The target is a Hint domain-containing protein from Roseobacteraceae.

Target sequence: MIARGSKVIIDSARGARRVENLRVGEYVHAPLSGKLCQIKKVYQHVLKLNLGSDWKEHQRPVVVPMLALGKQFPSRSVVVSSSQQIMIAKSQAANRYPVCEWVKASNLPNFGISIEEFPYPEIEYFEIFMSESEMIDVEGIICTSRSSKKVRSVY

Starting minibinder sequence: MSEQEEEYRLFVRVFKEELELDLESFAAGSLPKAFRDSKEGLREYFELQKKGALKVFKKRLKKKGLYTPEIEKRLEKALDKAIEEALKQV

Predicted starting complex, target first:
């Protein structure tokens, strides 16, 4: 899940829109493939901790600081849920292709990538759904999105 | 120019650019609720960004064998100055 205020790349010229301003029927630019992918659903989650409560582990907000993934990215900090999958370079913490790995944001320190805890007990998250699970570019961080298609049984 | 000095200048430049984007987000009401309704909240948000930037800087320089407490202290002072300059625009 992507926090409110984060910019998502929407075209090949690196035009961007804040995640809270994305609407059904609009497009995002999938990195690597270069596809323009139509948004099918956008879900908003407003989460607040009660006094003395703690986050569910998959919902815990994580800050990915500026330049945490290398010399260029992110250009500013991005707040994501702990379970948000982020692409990293397999052999180093830099955006170098062609070898990449999906890593949960909470596991980035296991790959030598610094993160911070989000120090506030309230967060607004967004989830973007497209026909297929497409990649999205969030402030230069390559993230997974969700599929709006239901998985059918083999029967 | 030394590799240590290059990293220092990179972090100062990118942090100032981040603060400009964060000011834009503040004006648009796009910051997290805790930080979007006052100058004090905006300062807290900037301090969070400074904490993250210093952590990334320290780790990156240590990995290269270029870290000194002096360069980190120099960076912290520069980031504090950038925060105060950015807050004057509010």
């Amino acid at each position: 899940m992507i926090a409110r205020g984060s910019k998502v790349i929407i075209d090949s010229a690196r035009g961007a829109r804040r995640v809270e301003n994305l609407r059904v029927g609009e497009y995002v630019h999938a990195p690597l493939s270069g596809k323009l992918c139509q948004i099918k659903k956008v879900y908003q989650h407003v989460l607040k901790l009660n006094l003395g409560s703690d986050w569910k582990e998959h919902q815990r907000p994580v800050v990915v600081p500026m330049l945490a993934l290398g010399k260029q990215f992110p250009s500013r900090s991005v707040v994501v849920s702990s379970s948000q999958q982020i692409m990293i370079a397999k052999s180093q913490a830099a955006n170098r292709y062609p070898v990449c790995e999906w890593v949960k944001a909470s596991n980035l320190p296991n790959f030598g990538i610094s993160i911070e805890e989000f120090p506030y007990p309230e967060i607004e998250y967004f989830e973007i759904f497209m026909s297929e699970s497409e990649m999205i570019d969030v402030e230069g961080i390559i993230c997974t999105s969700r599929s709006s298609k239901k998985v059918r049984s083999v029967y | 120019m030394s590799e240590q000095e290059e990293e220092y200048r990179l972090f100062v430049r990118v942090f100032k650019e981040e603060l400009e984007l964060d000011l834009e987000s503040f004006a648009a009401g796009s910051l997290p609720k805790a930080f979007r309704d006052s100058k004090e909240g905006l300062r807290e948000y900037f301090e969070l960004q400074k904490k993250g930037a210093l952590k990334v800087f320290k780790k990156r320089l240590k990995k290269k064998g270029l870290y000194t407490p002096e360069i980190e202290k120099r960076l912290e002072k520069a980031l504090d100055k950038a925060i105060e300059e950015a807050l004057k625009q509010v």

All structures and binding effects described here come from computation rather than measurement.

## Variant 1: E18K

The replacement E18K, in the binder's first helix, greatly decreases predicted affinity. In the starting design, Glu18 lies against target Arg76 and hydrogen-bonds to both the backbone and side chain of target Ser77. With lysine, no reliable binding arrangement emerges, so the new contacts cannot be described. Lysine cannot accept hydrogen bonds as a carboxylate does, and its charge would probably be repelled by Arg76.

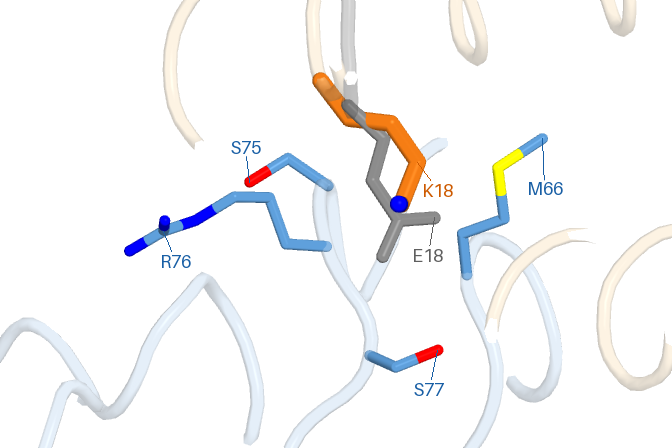
The E18K site with target Met66, Ser75, Arg76 and Ser77, showing the old side chain in gray, the new one in orange and target residues in blue. Here and below, any dashes link polar atoms that lie close in one sampled model; the text goes by what most predictions agree on, which may be fewer bonds.

## Variant 2: E18D

With E18D, predicted binding is reduced. Aspartate keeps the negative charge and still rests against target Arg76, but the hydrogen bonds to target Ser77 disappear, as does a backbone hydrogen bond from binder Leu21 to Arg76. A new salt bridge between binder Lys33 and target Glu122 does not compensate. Since aspartate is one methylene shorter than glutamate, the position seems to require reach as well as charge.

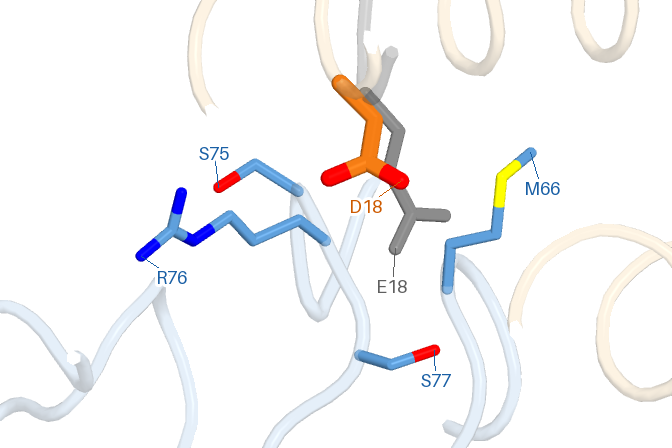
E18D beside target Met66, Ser75, Arg76 and Ser77.

## Variant 3: G52K

The predicted effect of G52K, in the second helix, is strongly negative. Gly52 only grazes target Pro65 and Glu116. With lysine the binder adopts another orientation, in which the new side chain just reaches target Tyr120. The glycine probably lets the helix approach the target closely, leaving little room for a long side chain.

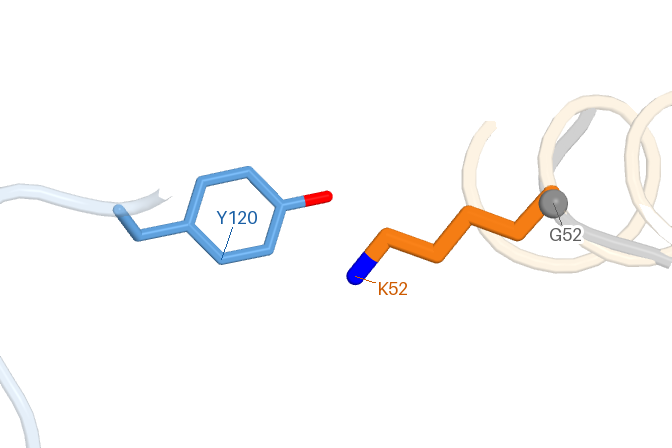
G52K and target Tyr120, with the old binder superimposed on the new pose.

## Variant 4: E7M

E7M leaves predicted binding essentially unchanged. Neither glutamate nor methionine holds a lasting contact with the target from this early position in the first helix, which may explain why the charge is dispensable. Elsewhere, binder Arg36 loses its salt bridge to target Glu124 at no evident cost.

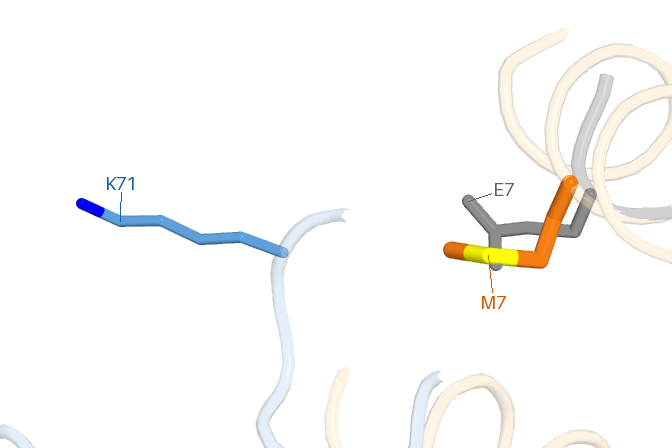
E7M shown with target Lys71.

## Variant 5: F11Y and D22S

Together, F11Y and D22S have a neutral predicted effect. Tyrosine preserves the aromatic packing of Phe11 against target Met66 and Leu67, while serine gives up the salt bridge from Asp22 to target Arg76. Binder Glu18 and Arg60 gain close contact with target Met66 and Gly70, respectively, but hydrogen bonds from binder Leu21 to Arg76 and binder Gln49 to target Ser77 are lost. These changes may offset one another, and the starting design remains the parent sequence.

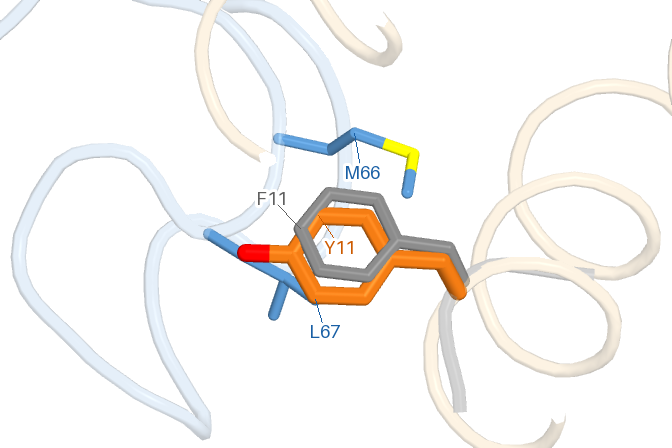
F11Y against target Met66 and Leu67.

## Variant 6: S25D

Predicted affinity increases with S25D. In the first helix, Ser25 makes a hydrogen bond to target Arg76, whereas aspartate forms salt bridges with both Arg76 and target Arg18. The gain plausibly comes from placing a compact negative side chain within reach of both arginines. This variant becomes the parent sequence.

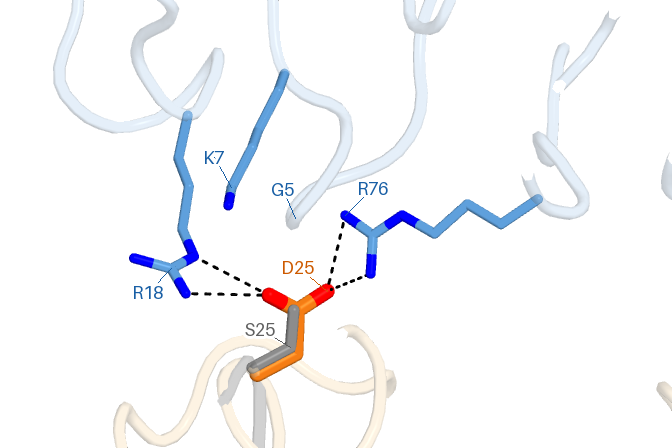
S25D among target Gly5, Lys7, Arg18 and Arg76.

## Variant 7: R36M

Predicted binding is about the same after R36M. Arg36, in the loop between the binder's first and second helices, forms a salt bridge with target Glu124 but also lies near the positively charged target Arg4. Methionine makes no persistent contact. Removing an attraction and a repulsion together may leave little net difference, and the replacement is not retained.

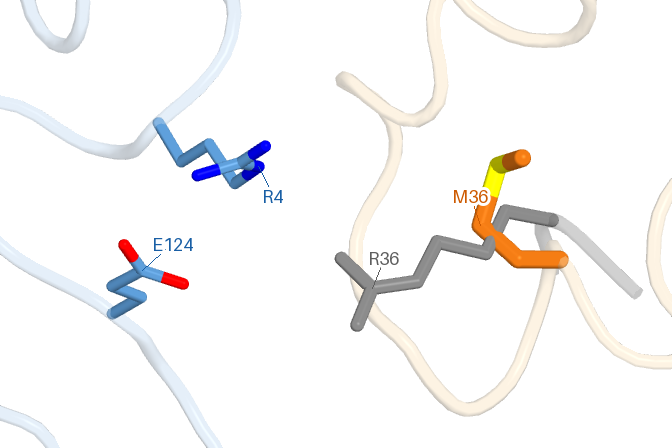
R36M with target Arg4 and Glu124.

## Variant 8: D22S and Q49E

When D22S is combined with Q49E, predicted binding is improved. Ser22 loses the salt bridge to target Arg76, and Glu49, in the second helix, only brushes target Ser77, to which glutamine was hydrogen-bonded. Meanwhile, binder Glu18 settles against target Met66 and binder Leu48 against target Phe118.

This added packing may help, but the contacts lost at the replaced positions do not explain the gain. Neither replacement is tested alone, so neither can take the credit. Both join S25D in the parent sequence.

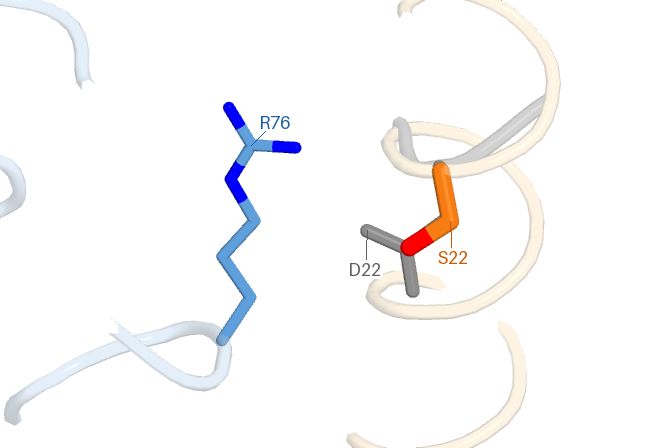
D22S next to target Arg76.

## Variant 9: E18T and P32V

The pair E18T and P32V sharply reduces predicted binding. Thr18 still touches target Arg76 and finds a hydrogen bond to the backbone of target Ser75, but it loses glutamate's contacts with target Met66 and Ser77. In the loop, valine leans on target Phe118 as Pro32 does, although binder Leu48 no longer reaches that ring.

New hydrogen bonds from binder Glu49 to Ser77 and binder Lys59 to target Gly112 do not make up the loss. The earlier results at position 18 suggest that threonine is responsible, but removing the proline could also loosen the loop.

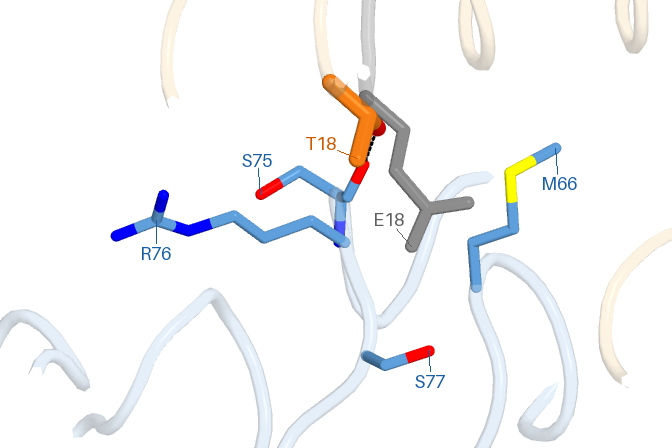
E18T with target Met66, Ser75, Arg76 and Ser77.

## Variant 10: L21E and A28E

L21E and A28E, both in the first helix, produce no appreciable change in predicted affinity. Glu21 keeps leucine's contact with target Arg76 and adds a salt bridge to target Lys7. Glu28 pairs with target Arg18, which alanine hardly reaches. However, binder Ser30 loses its hydrogen bond to Arg18, and binder Leu48 its contact with target Phe118. Binder Glu24 and Asp25 already engage Lys7 and Arg18 in the parent sequence, so further negative charge may have little to add.

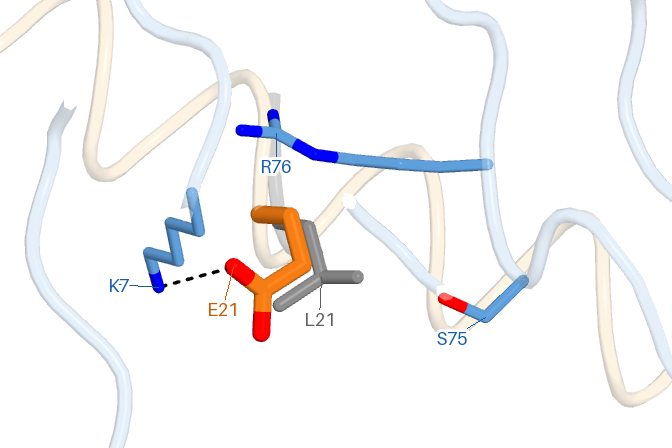
L21E near target Lys7, Ser75 and Arg76.

## Variant 11: L10N

The predicted effect of L10N is neutral. Leu10, in the first helix, rests on target Leu67, while the polar asparagine only skims Leu67 and target Lys71. This hydrophobic contact appears dispensable, perhaps because binder Phe11 and Val14 also cover Leu67.

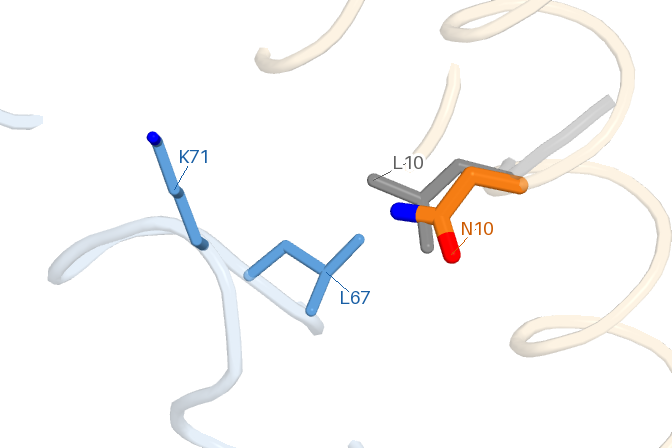
L10N beside target Leu67 and Lys71.

## Variant 12: L21Y and S30W

Predicted affinity decreases with L21Y and S30W. Tyr21 extends leucine's contact with target Arg76 to target Lys7. In the loop, Ser30 hydrogen-bonds to target Arg18 and Glu20, but tryptophan abandons these partners and lies against target Arg4 and Gly5. Salt bridges from binder Glu24 to Lys7 and binder Lys33 to target Glu122 also disappear. The bulky rings seem to disrupt polar interactions that their packing cannot replace, though their separate contributions are unknown.

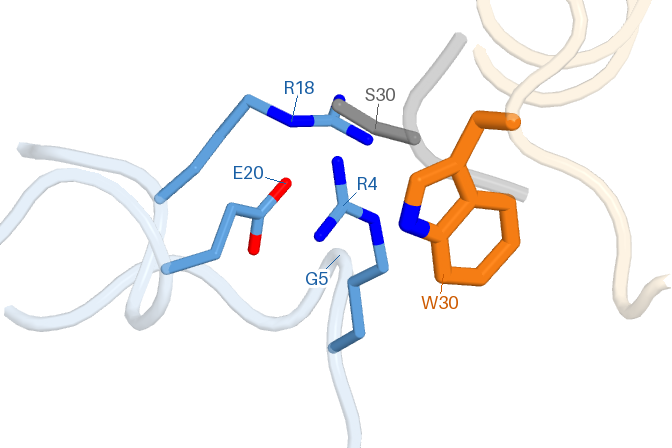
S30W with target Arg4, Gly5, Arg18 and Glu20.

## Variant 13: L10V and L21I

With L10V and L21I, predicted binding is effectively unchanged. The shorter Val10 largely withdraws from target Leu67, while Ile21 lies along target Arg76 much as leucine does. The result agrees with a minor role for position 10 and suggests that position 21 accepts a differently branched side chain.

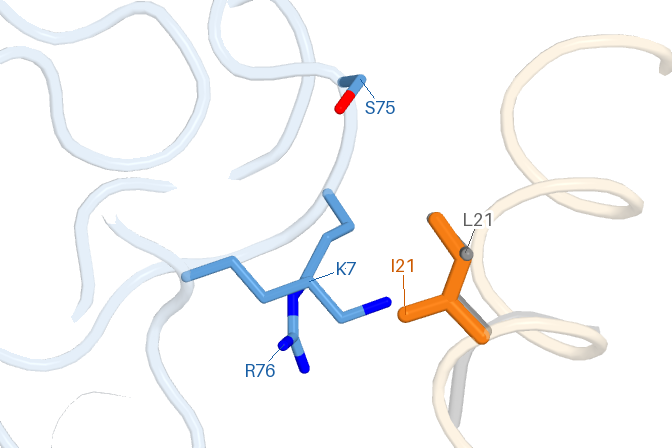
L21I near target Lys7, Ser75 and Arg76.

## Variant 14: L10Q and D25E

Combining L10Q with D25E has a negative predicted effect. Gln10 keeps contact with target Leu67 and adds a hydrogen bond to the backbone of target Lys71. Glu25 retains aspartate's salt bridge to target Arg76 but loses the one to target Arg18, and now touches target Gly5 and approaches the negatively charged target Glu139. Given the tolerance seen at position 10, the likelier cause is that the longer side chain at position 25 misplaces its charge.

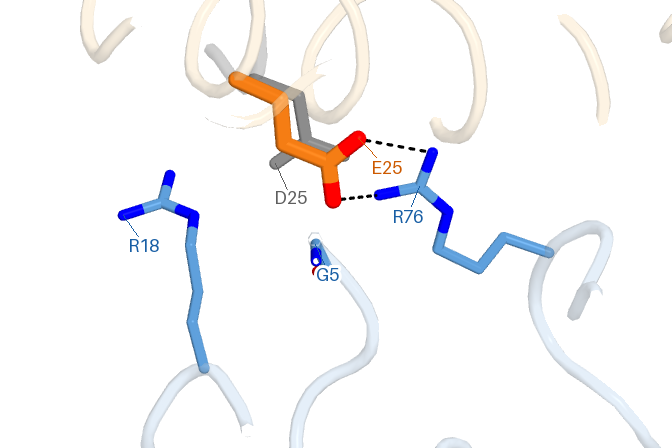
D25E among target Gly5, Arg18 and Arg76.

## Variant 15: E18L and L21A

A large decrease in predicted affinity follows E18L and L21A. Leu18 preserves glutamate's packing against target Met66 and Arg76, but cannot hydrogen-bond to target Ser77. Ala21 is too short to keep much of leucine's contact with Arg76. The salt bridge from binder Glu24 to target Lys7 and the contact of binder Leu48 with target Phe118 are also lost, and gains at binder Val14, Glu49 and Lys59 do not compensate. Packing alone appears insufficient at position 18, although the alanine may share responsibility.

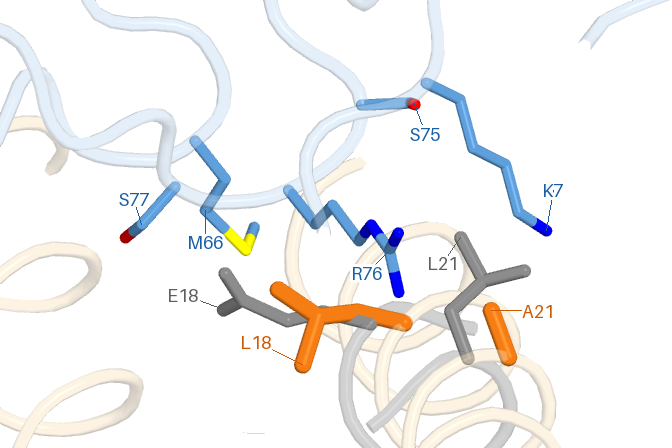
E18L and L21A with target Lys7, Met66, Ser75, Arg76 and Ser77.

## Variant 16: S22A and G52W

Predicted binding is greatly reduced by S22A together with G52W. Alanine, like Ser22, makes only marginal contact with target Arg76. Tryptophan, unlike Gly52, presses against target Val63, Pro65, Ser77 and Glu116. Yet binder Phe35 and Leu48 both lose target Phe118, and binder Lys51 no longer lies against Glu116.

Although binder Glu49 and Lys59 gain hydrogen bonds, the ring probably acts as a wedge between the second helix and the target. This reading fits the result for G52K, but the present variant does not isolate the tryptophan.

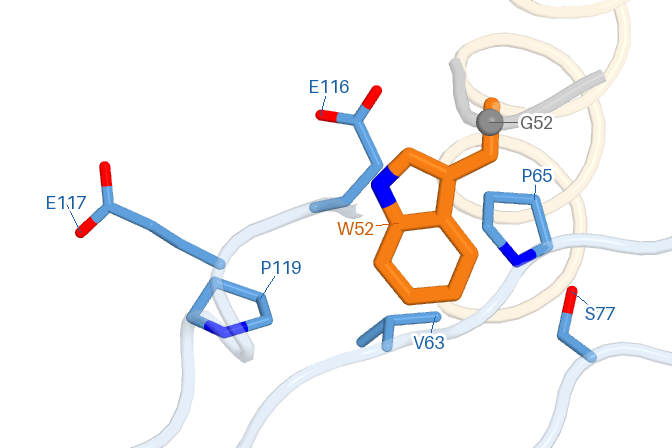
G52W among target Val63, Pro65, Ser77, Glu116, Glu117 and Pro119.

## Variant 17: L10I and E24S

L10I and E24S leave predicted affinity about where it was. Ile10 has only slight contact with target Leu67, and Ser24 exchanges glutamate's salt bridge to target Lys7 for a glancing approach to target Arg18. That salt bridge seems to contribute little, possibly because water competes for the charged groups.

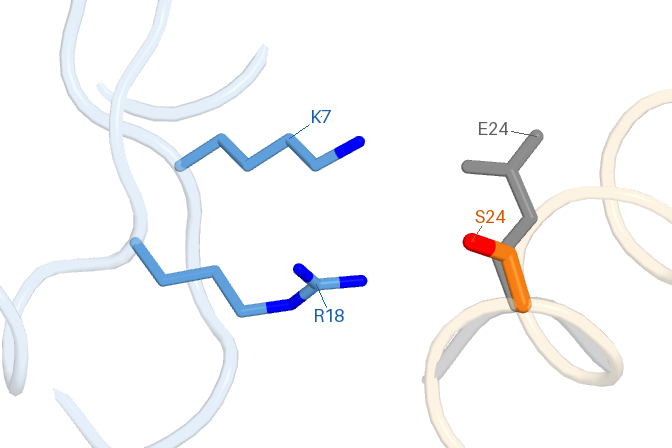
E24S with target Lys7 and Arg18.

## Variant 18: K51R and R60L

For K51R and R60L, both in the second helix, the predicted effect is negligible. Arg51 reproduces lysine's packing and salt bridge with target Glu116, as expected of another long, positive side chain. Leu60 loses arginine's hydrogen bonds to the backbone of target Leu67 and Gly70 and finds no stable partner. Those bonds appear unnecessary, unless Arg51 offsets their loss. The parent sequence is kept.

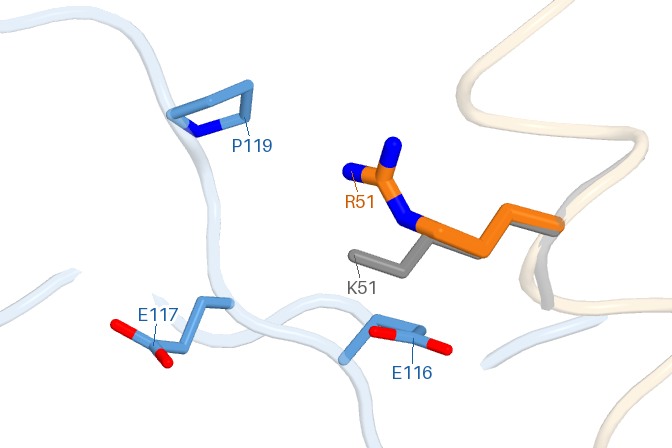
K51R beside target Glu116, Glu117 and Pro119.

## The resulting design and the target's preferences

The best design is variant 8, which carries D22S, S25D and Q49E. Its interface is modelled with confidence, and its predicted binding is greatly improved over the starting design.

Final sequence: MSEQEEEYRLFVRVFKEELELSLEDFAAGSLPKAFRDSKEGLREYFELEKKGALKVFKKRLKKKGLYTPEIEKRLEKALDKAIEEALKQV

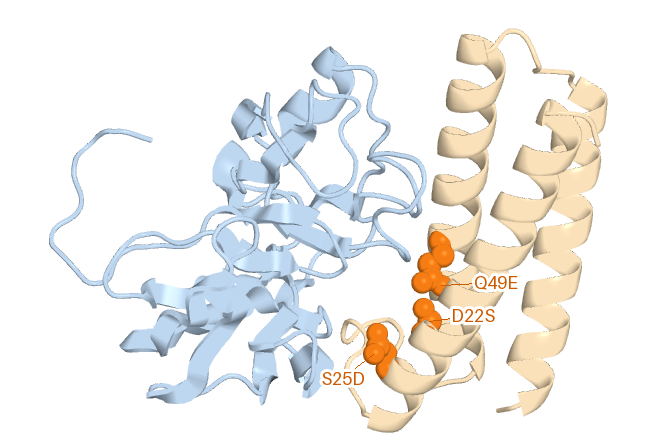
The final complex, with the target in pale blue, the binder in pale orange and side chains that differ from the start as orange spheres.

The predictions favor precisely placed negative charges on the binder's first helix. Position 18 prefers glutamate, which spans target Met66 and Arg76 and hydrogen-bonds to target Ser77; every variant that replaces it has reduced predicted binding. Position 25 prefers the shorter aspartate, which links target Arg18 and Arg76. Ser22 and Glu49 are favored as a pair, for reasons that remain uncertain.

Hydrophobic side chains supply much of the remaining modelled interface. Binder Phe11, Val14, Phe15, Ala53 and Val56 cover the target loop around Met66 and Leu67, while binder Pro32, Phe35 and Leu48 meet target Phe118. Positive side chains at binder positions 51 and 55 pair with target Glu116. Most of these residues are not varied, so their importance is inferred from the structure. Binder positions 7, 10, 24, 36 and 60 tolerate the replacements tried.

The predictions argue against a large side chain in place of binder Gly52, against paired bulky aromatics at positions 21 and 30, and against shortening Glu18 or removing or reversing its charge. They favor side chains that fit the available space and reach specific partners over those that merely add bulk or charge.